Engineer: What is the target?

Analyst: An Ecp2 effector protein domain-containing protein from Dothideomycetes fungi, possibly just one domain of it. The binder is a 70-residue minibinder.

Engineer: The target sequence is MAPKIFFYLFAAAGITTATAAAVPDAAPAPVPFTIPSDVEILDLRTEEDKKSGKAHKRTPGGVYVCKAIEFDAKQGCKLIVTSWGNPTSLIGTEYNNVISSAGADVGTNCQFFDAFSNGQCTGQGYLDINNPGLGDFRTVPWAGDKAVSWNDITTCIKCWY

The starting binder is MSEEEDLEAALRYFYNKLKDLTGDRIRTMFYKLRNGNYLIAEAERKDGKLYIRVYDSKEPDKEIERIIIR

In silico complex, binder last:
């Protein structure tokens, strides 16, 4: 049903929701992945949050990161915990520029960046890491140079929950 | 679920996550297909328009879908 509005918006309505009604309203939920219950935690929260005297709950608010693709833990995986919305540098951690797979906890949304400067996550775009996660960072071209993937370049993250 | 239904689910996911993007940074999202490939959405706001380009990870030069929101 594309009434009169569609006719005079035809240039703007090309592949939008009105004409892209081909997008079904009953899309299946993304397939979730499971973070191991015994996962090691890398606590990168702000000093204020750490000093609050309360241990941060691992969920929600964590992002599971692995050095190998497909969440293979043989090269190491950890749950990174950050403060809400805080630009969080990986520089100086064992996970700087080595992440090949990652997935956020249910209810957590993260942005992965290739640079950190002046207290901010920076660089050429960012990669969204949600639930379900991404099992192979090699499959996503980097916006700065499409011949380079997101594999092994994540330097800074921000997460919300 | 068929491959066509998998694609439609991915496109709806991308649209719902990206339709309100307000920054000028390139945002990259992915959706893992049942066949093990990824669909990748690259979204950028330029000149007041939101451009969303969707492609398969195995064929990054072959656009499957382009969504432009004014």
């Amino acid at each position: 049903m594309a009434p009169k509005i569609f006719f005079y918006l035809f240039a703007a309505a090309g592949i939008t929701t009105a004409t892209a009604a081909a997008v079904p309203d009953a899309a299946p939920a993304p397939v979730p992945f499971t973070i191991p219950s015994d996962v090691e935690i890398l606590d990168l929260r702000t000093e204020e949050d750490k000093k609050s005297g309360k241990a941060h709950k691992r969920t929600p608010g964590g992002v599971y990161v692995c050095k190998a693709i497909e969440f293979d833990a043989k090269q190491g995986c950890k749950l990174i915990v950050t403060s809400w919305g805080n630009p969080t540098s990986l520089i100086g951690t064992e996970y700087n520029n080595v992440i090949s797979s990652a997935g956020a906890d249910v209810g957590t949304n993260c942005q992965f960046f290739d640079a950190f400067s002046n207290g901010q996550c920076t660089g050429q775009g960012y990669l969204d890491i949600n639930n379900p996660g991404l099992g192979d960072f090699r499959t996503v071209p980097w916006a700065g140079d499409k011949a380079v993937s997101w594999n092994d370049i994540t330097t800074c993250i921000k997460c919300w929950y | 679920m068929s491959e066509e239904e998998d694609l439609e689910a991915a496109l709806r996911y991308f649209y719902n996550k990206l339709k309100d993007l307000t920054g000028d940074r390139i945002r990259t999202m992915f959706y893992k297909l049942r066949n093990g490939n990824y669909l990748i959405a690259e979204a950028e706001r330029k000149d007041g328009k939101l451009y969303i380009r969707v492609y398969d990870s195995k064929e990054p030069d072959k656009e499957i879908e382009r969504i432009i929101i004014r």

Where is the site?

Analyst: It centres on the target strand from Gly125 to Ile129 and nearby residues out to Lys146. The binder's first strand pairs with that strand through backbone hydrogen bonds at Ile26 and Thr28. All structures and changes in binding here are computed, and none is confirmed by measurement.

Engineer: Each mutant is compared with the parent, the best design so far. Is Phe30Tyr in the binder a favourable replacement?

Analyst: No, it is predicted to be highly unfavourable. Phe30, on the first strand, rests against the target's Leu127, Ile129, Gly133 and Leu134. The added hydroxyl may lack a partner in this greasy patch, but the mutant has no reliable docked position to confirm that.

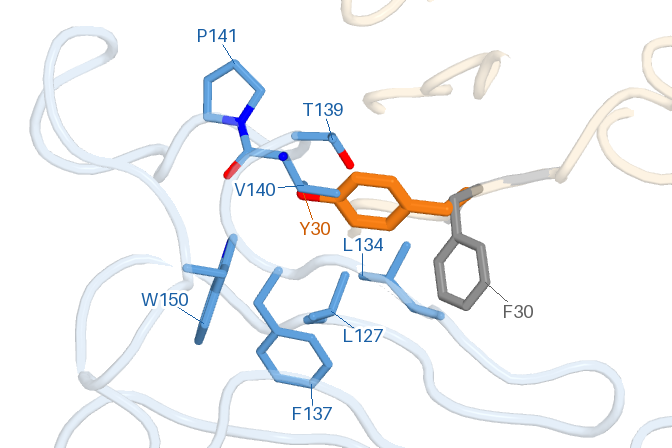
Phe30Tyr near target Leu127, Leu134 and Val140, with the old side chain gray, the new one orange and target residues blue. The close-ups each come from a single predicted structure, whose polar contacts are dashed; the description keeps to bonds found in a majority of the models.

Engineer: Does binding get worse or better with Tyr38His?

Analyst: Much worse, the predictions say. Tyr38, on the binder's second strand, lies against the target's Leu134 and Thr139. With histidine the placement becomes uncertain, perhaps because its smaller, more polar ring covers them poorly.

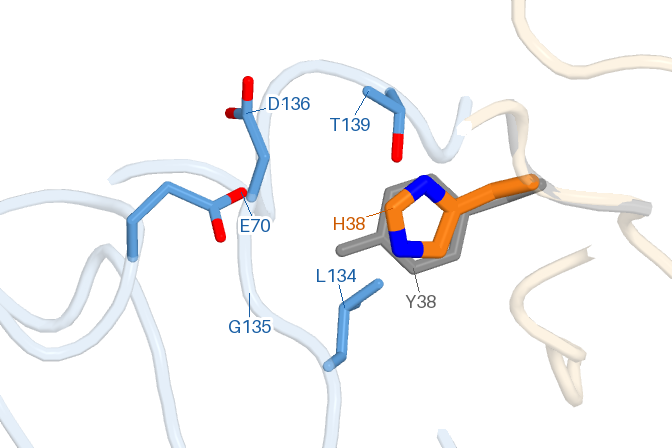
Tyr38His with target Leu134, Gly135 and Thr139.

Engineer: Does Lys32Val strengthen binding?

Analyst: No, predicted binding gets far weaker, and no clear complex emerges. Lys32 is on the binder's first strand but has no lasting hold on the target in this parent, so the contacts don't explain the loss.

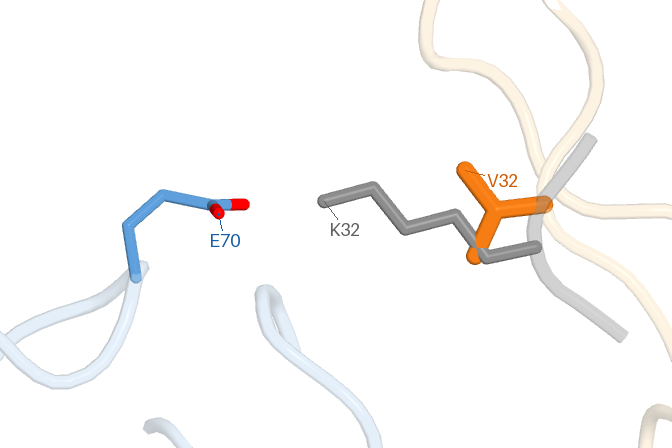
Lys32Val with target Glu70.

Engineer: Would binding suffer with Ile67Met?

Analyst: Yes, it is expected to suffer, and the docking becomes doubtful. Ile67, on the binder's fourth strand, makes no persistent target contact. Isoleucine's branched side chain favours strands, so the cost might lie in the binder's own fold.

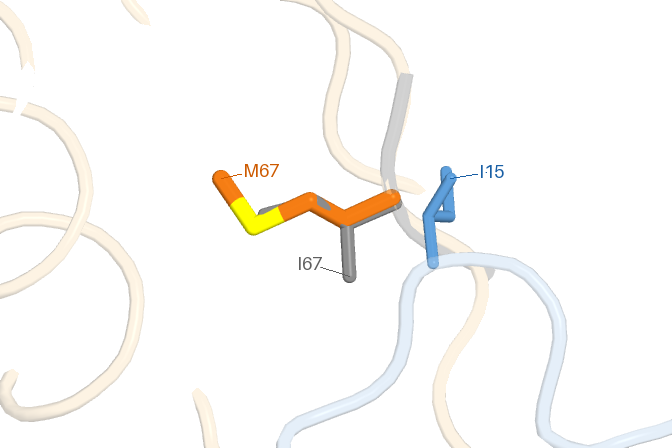
Ile67Met with target Ile15.

Engineer: Is the effect of Ile68Arg on affinity positive, negative or null?

Analyst: Strongly negative, as modelled. Ile68, also on the fourth strand, only grazes the target's Ile15, and the mutant has no dependable placement. So faint a contact hardly explains this, though a charge might disturb the binder's own packing.

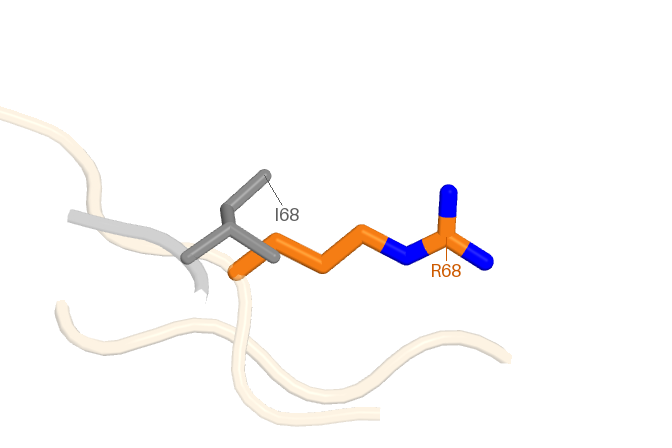
Ile68Arg, with no target residue close enough to be drawn.

Engineer: Does Tyr38Lys bind more tightly than the parent?

Analyst: No, far less tightly by prediction, with no convincing bound arrangement. A flexible, charged chain is probably a poor substitute for the flat ring that covers the target's Leu134 and Thr139.

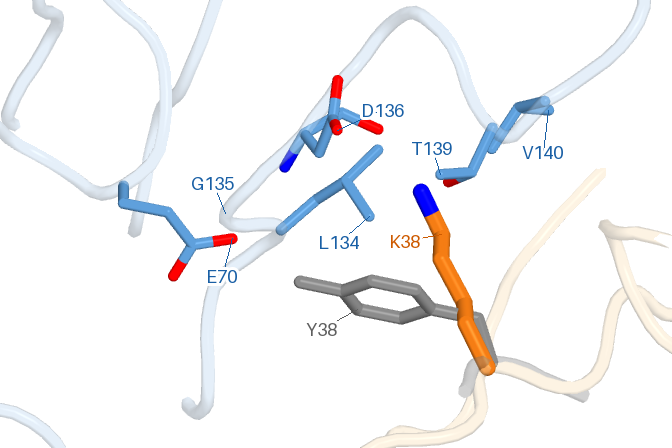
Tyr38Lys with target Leu134, Asp136 and Thr139.

Engineer: Is Ala9Arg a favourable change?

Analyst: It is predicted to be neutral, so the parent stays. Ala9, in the binder's first helix, touches the target's Ala27, whereas arginine hydrogen-bonds to the backbone of target Asp25. The binder shifts, bringing its Tyr55 against target Lys146, but its Arg12, Arg25 and Ser57 leave target Val23, Phe113 and Thr139, respectively. The gains and losses seem to cancel.

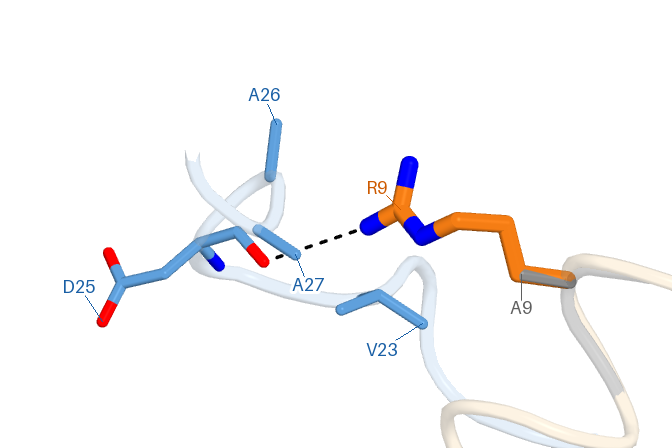
Ala9Arg with target Val23, Asp25 and Ala27.

Engineer: Is binding worse or better with Ala9Glu?

Analyst: Most likely much worse, as the computed complex no longer settles. Size alone is an unlikely cause, since arginine is tolerated. A negative charge may be unwelcome beside the target's Ala27, with its acidic Asp25 close in sequence.

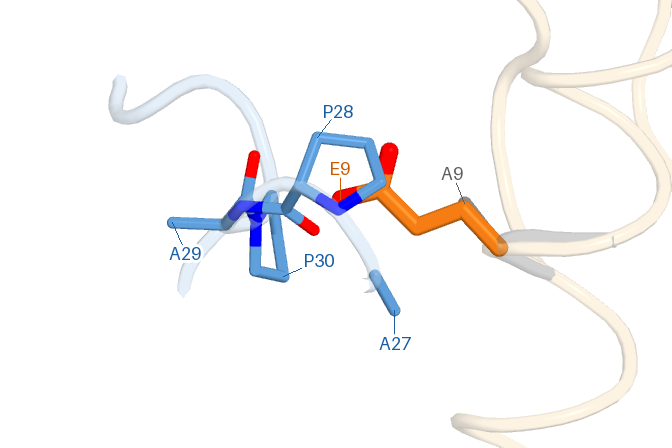
Ala9Glu with target Ala27, Pro28 and Pro30.

Engineer: Does Tyr38Ser strengthen the interaction?

Analyst: No, it is predicted to weaken sharply, leaving the binder's position unresolved. Serine keeps a hydroxyl but has little reach toward the target's Leu134 and Thr139. Together with histidine and lysine, it suggests that this position needs a large aromatic surface.

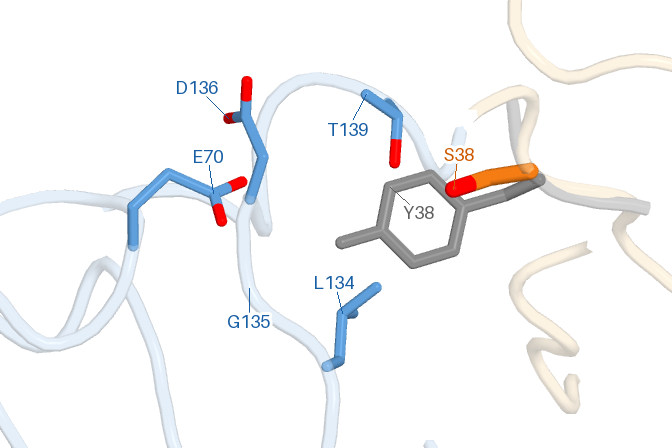
Tyr38Ser with target Leu134, Gly135 and Thr139.

Engineer: Would binding suffer with Glu42Leu?

Analyst: No, predicted binding improves, and this mutant becomes the parent. Glu42, on the binder's second strand, forms a salt bridge with target Lys146, while leucine just brushes target Pro141, Ala143 and Gly144. The binder repositions, adding hydrogen bonds from its Ile26 and Tyr38 to the backbone of target Gln124 and Gly133, and its Ile40 meets target Pro141. Its Arg12, Arg25 and Arg27 lose packing against target Val23, Phe113 and Asp128, respectively. The benefit probably comes from this new seating, since an exposed salt bridge can be worth little.

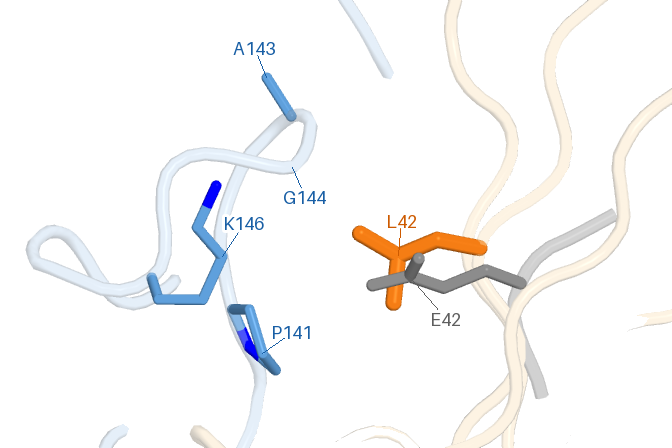
Glu42Leu with target Pro141, Ala143, Gly144 and Lys146.

Engineer: What is the effect of Arg12Glu on affinity?

Analyst: Null, by prediction, and it is not kept. In this parent, neither arginine nor glutamate at this helix position holds on to the target, which is presumably why reversing the charge matters so little.

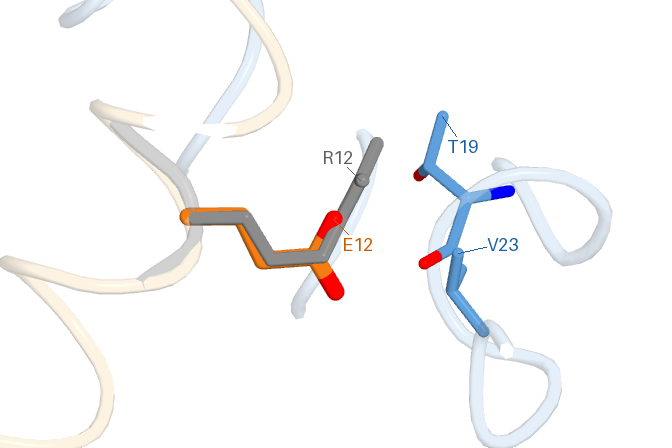
Arg12Glu with target Thr19 and Val23.

Engineer: Does Ile26Val bind more tightly than the parent?

Analyst: No, about as tightly in the model, so Ile26 stays. Both residues pair with the backbone of target Gln124 and Tyr126 and touch target Ala143. The binder moves, and its Tyr55 hydrogen-bonds to target Lys146. Strand pairing uses main-chain atoms, so either branched side chain appears to serve.

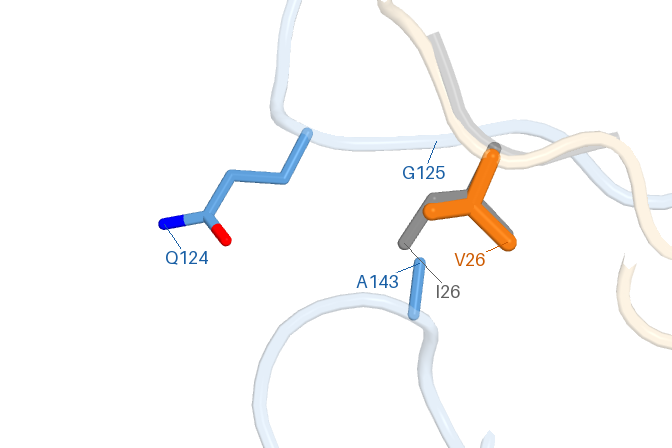
Ile26Val with target Gln124, Gly125 and Ala143.

Engineer: Is Phe30Tyr favourable in the parent that carries Leu42?

Analyst: Yes, highly favourable by prediction, and this mutant is the new parent. Tyrosine keeps phenylalanine's contacts with target Ile129, Gly133 and Leu134, adds Pro132, and hydrogen-bonds to the backbone of Asn130 and Pro132. As the binder shifts, its Tyr38 gains a hydrogen bond to the backbone of target Gly135, while its Ile40 leaves target Pro141. The same replacement fares very badly with Glu42 present, so Leu42 plausibly seats the binder where the hydroxyl can find partners.

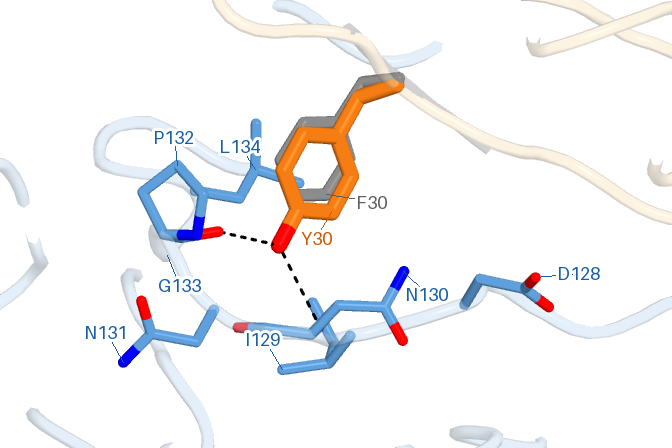
Phe30Tyr with target Ile129, Asn130, Pro132, Gly133 and Leu134.

Engineer: Does binding get worse or better with Tyr30Leu?

Analyst: Far worse, according to the prediction. Leucine touches only target Leu127 and Leu134, giving up tyrosine's hydrogen bonds to the loop. The binder moves, and its Met29, Lys32 and Tyr38 lose their links to target Asp128, Pro132 and Gly135, respectively. Hydrophobic bulk alone seems insufficient here.

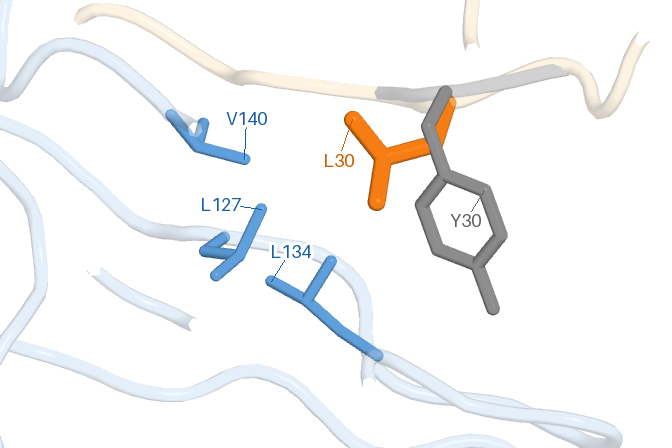
Tyr30Leu with target Leu127, Leu134 and Val140.

Engineer: Does Met29Phe strengthen binding?

Analyst: No, computed binding gets much weaker. Both side chains, on the binder's first strand, lie against target Asp128. The shifted binder even gains a hydrogen bond from its Tyr13 to target Asn130 and a salt bridge from its Lys17 to target Asp128. The contacts don't account for the drop, though a rigid ring may fit less easily than flexible methionine.

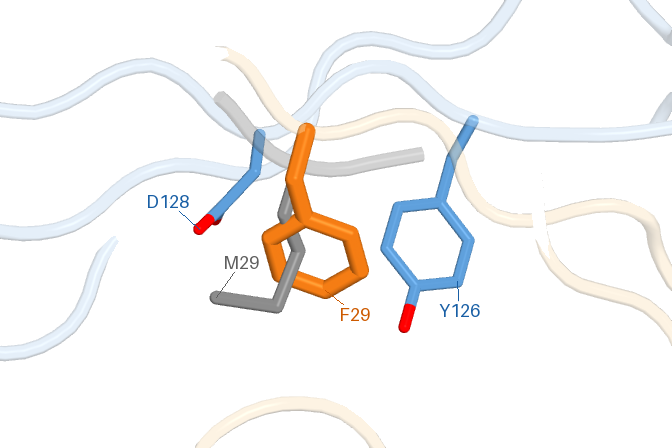
Met29Phe with target Tyr126 and Asp128.

Engineer: Would binding suffer with Tyr15Arg?

Analyst: No, it is expected to hold steady, and the parent is unchanged. Neither residue at this position in the binder's helix engages the target consistently. The binder's Arg25 picks up a contact with target Thr122, to no evident benefit.

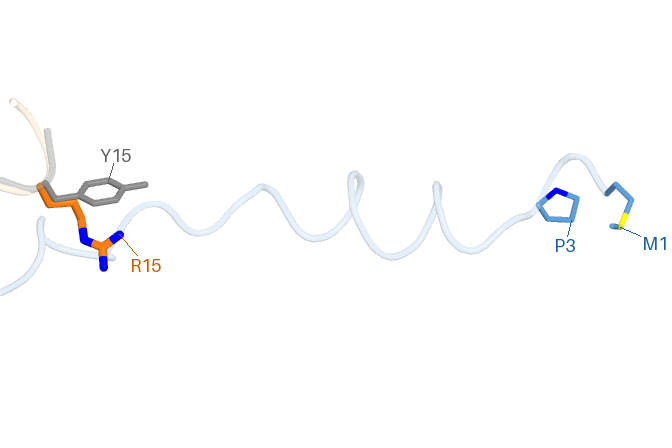
Tyr15Arg with target Met1 and Pro3.

Engineer: Is the effect of Tyr30Ile positive, negative or null?

Analyst: The predicted effect is strongly negative. Of tyrosine's partners on the target, isoleucine keeps only Leu134. The binder shifts and its Ile40 regains target Pro141, but its Tyr38 loses the hydrogen bonds to target Gly133 and Gly135. As with leucine, the missing ring and hydroxyl seem to loosen the grip on the whole loop.

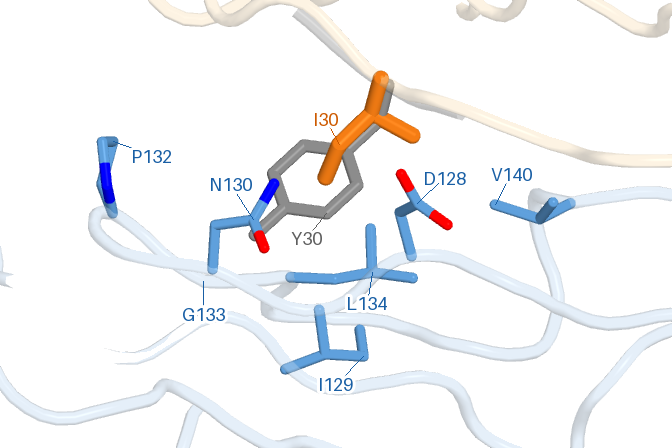
Tyr30Ile with target Asn130, Pro132, Gly133 and Leu134.

Engineer: Does Ile68Val bind more tightly than the parent?

Analyst: No, predicted binding is about equal, and Ile68 stays. The binder shifts and loses a glancing contact with target Phe6, which seems dispensable. Unlike arginine, valine preserves the hydrophobic, strand-favouring character of this position.

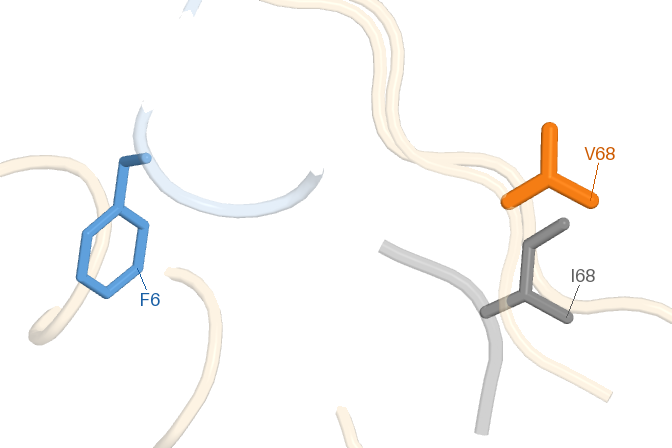
Ile68Val with target Phe6.

Engineer: Which design comes out best?

Analyst: The one carrying Phe30Tyr+Glu42Leu, which is predicted to bind far better than the start and has a confidently modelled interface. Its sequence is MSEEEDLEAALRYFYNKLKDLTGDRIRTMYYKLRNGNYLIALAERKDGKLYIRVYDSKEPDKEIERIIIR

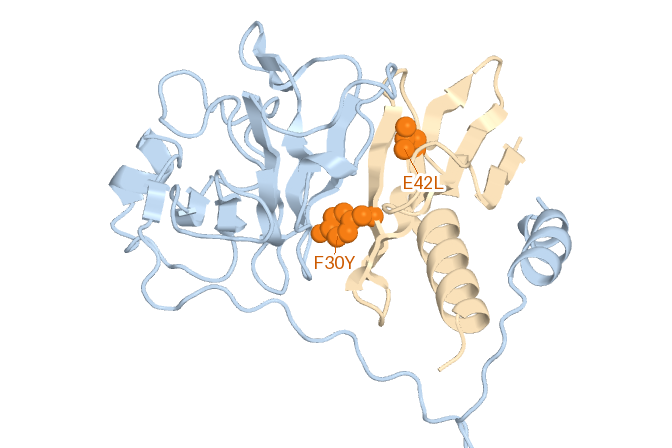
The whole final complex, with the target pale blue, the binder pale orange and the side chains of Phe30Tyr+Glu42Leu as orange spheres.

Engineer: What does this target want from a binder?

Analyst: The predictions favour a strand whose backbone pairs with target Gln124, Tyr126 and Asp128 through binder positions 26 and 28, with isoleucine or valine at 26. Beside them, the binder's Arg25 lies along target Gly123 to Tyr126, and its Arg27 forms a salt bridge with target Asp128.

They also favour two tyrosines, at binder positions 30 and 38, that cover target Leu134 and hydrogen-bond to the backbone of the surrounding loop. Tyr30 pays off only with leucine in place of glutamate at 42. The binder's Ile40 and Tyr55 add packing against target Val140 and Lys146.

The replacements to avoid, by these predictions, are leucine or isoleucine at 30, small or polar substitutes for the ring at 38, phenylalanine at 29 and glutamate at 9. Helix positions 12 and 15 look tolerant, but having little contact is no guarantee of that, since Lys32Val, Ile67Met and Ile68Arg all weaken predicted binding in the starting design.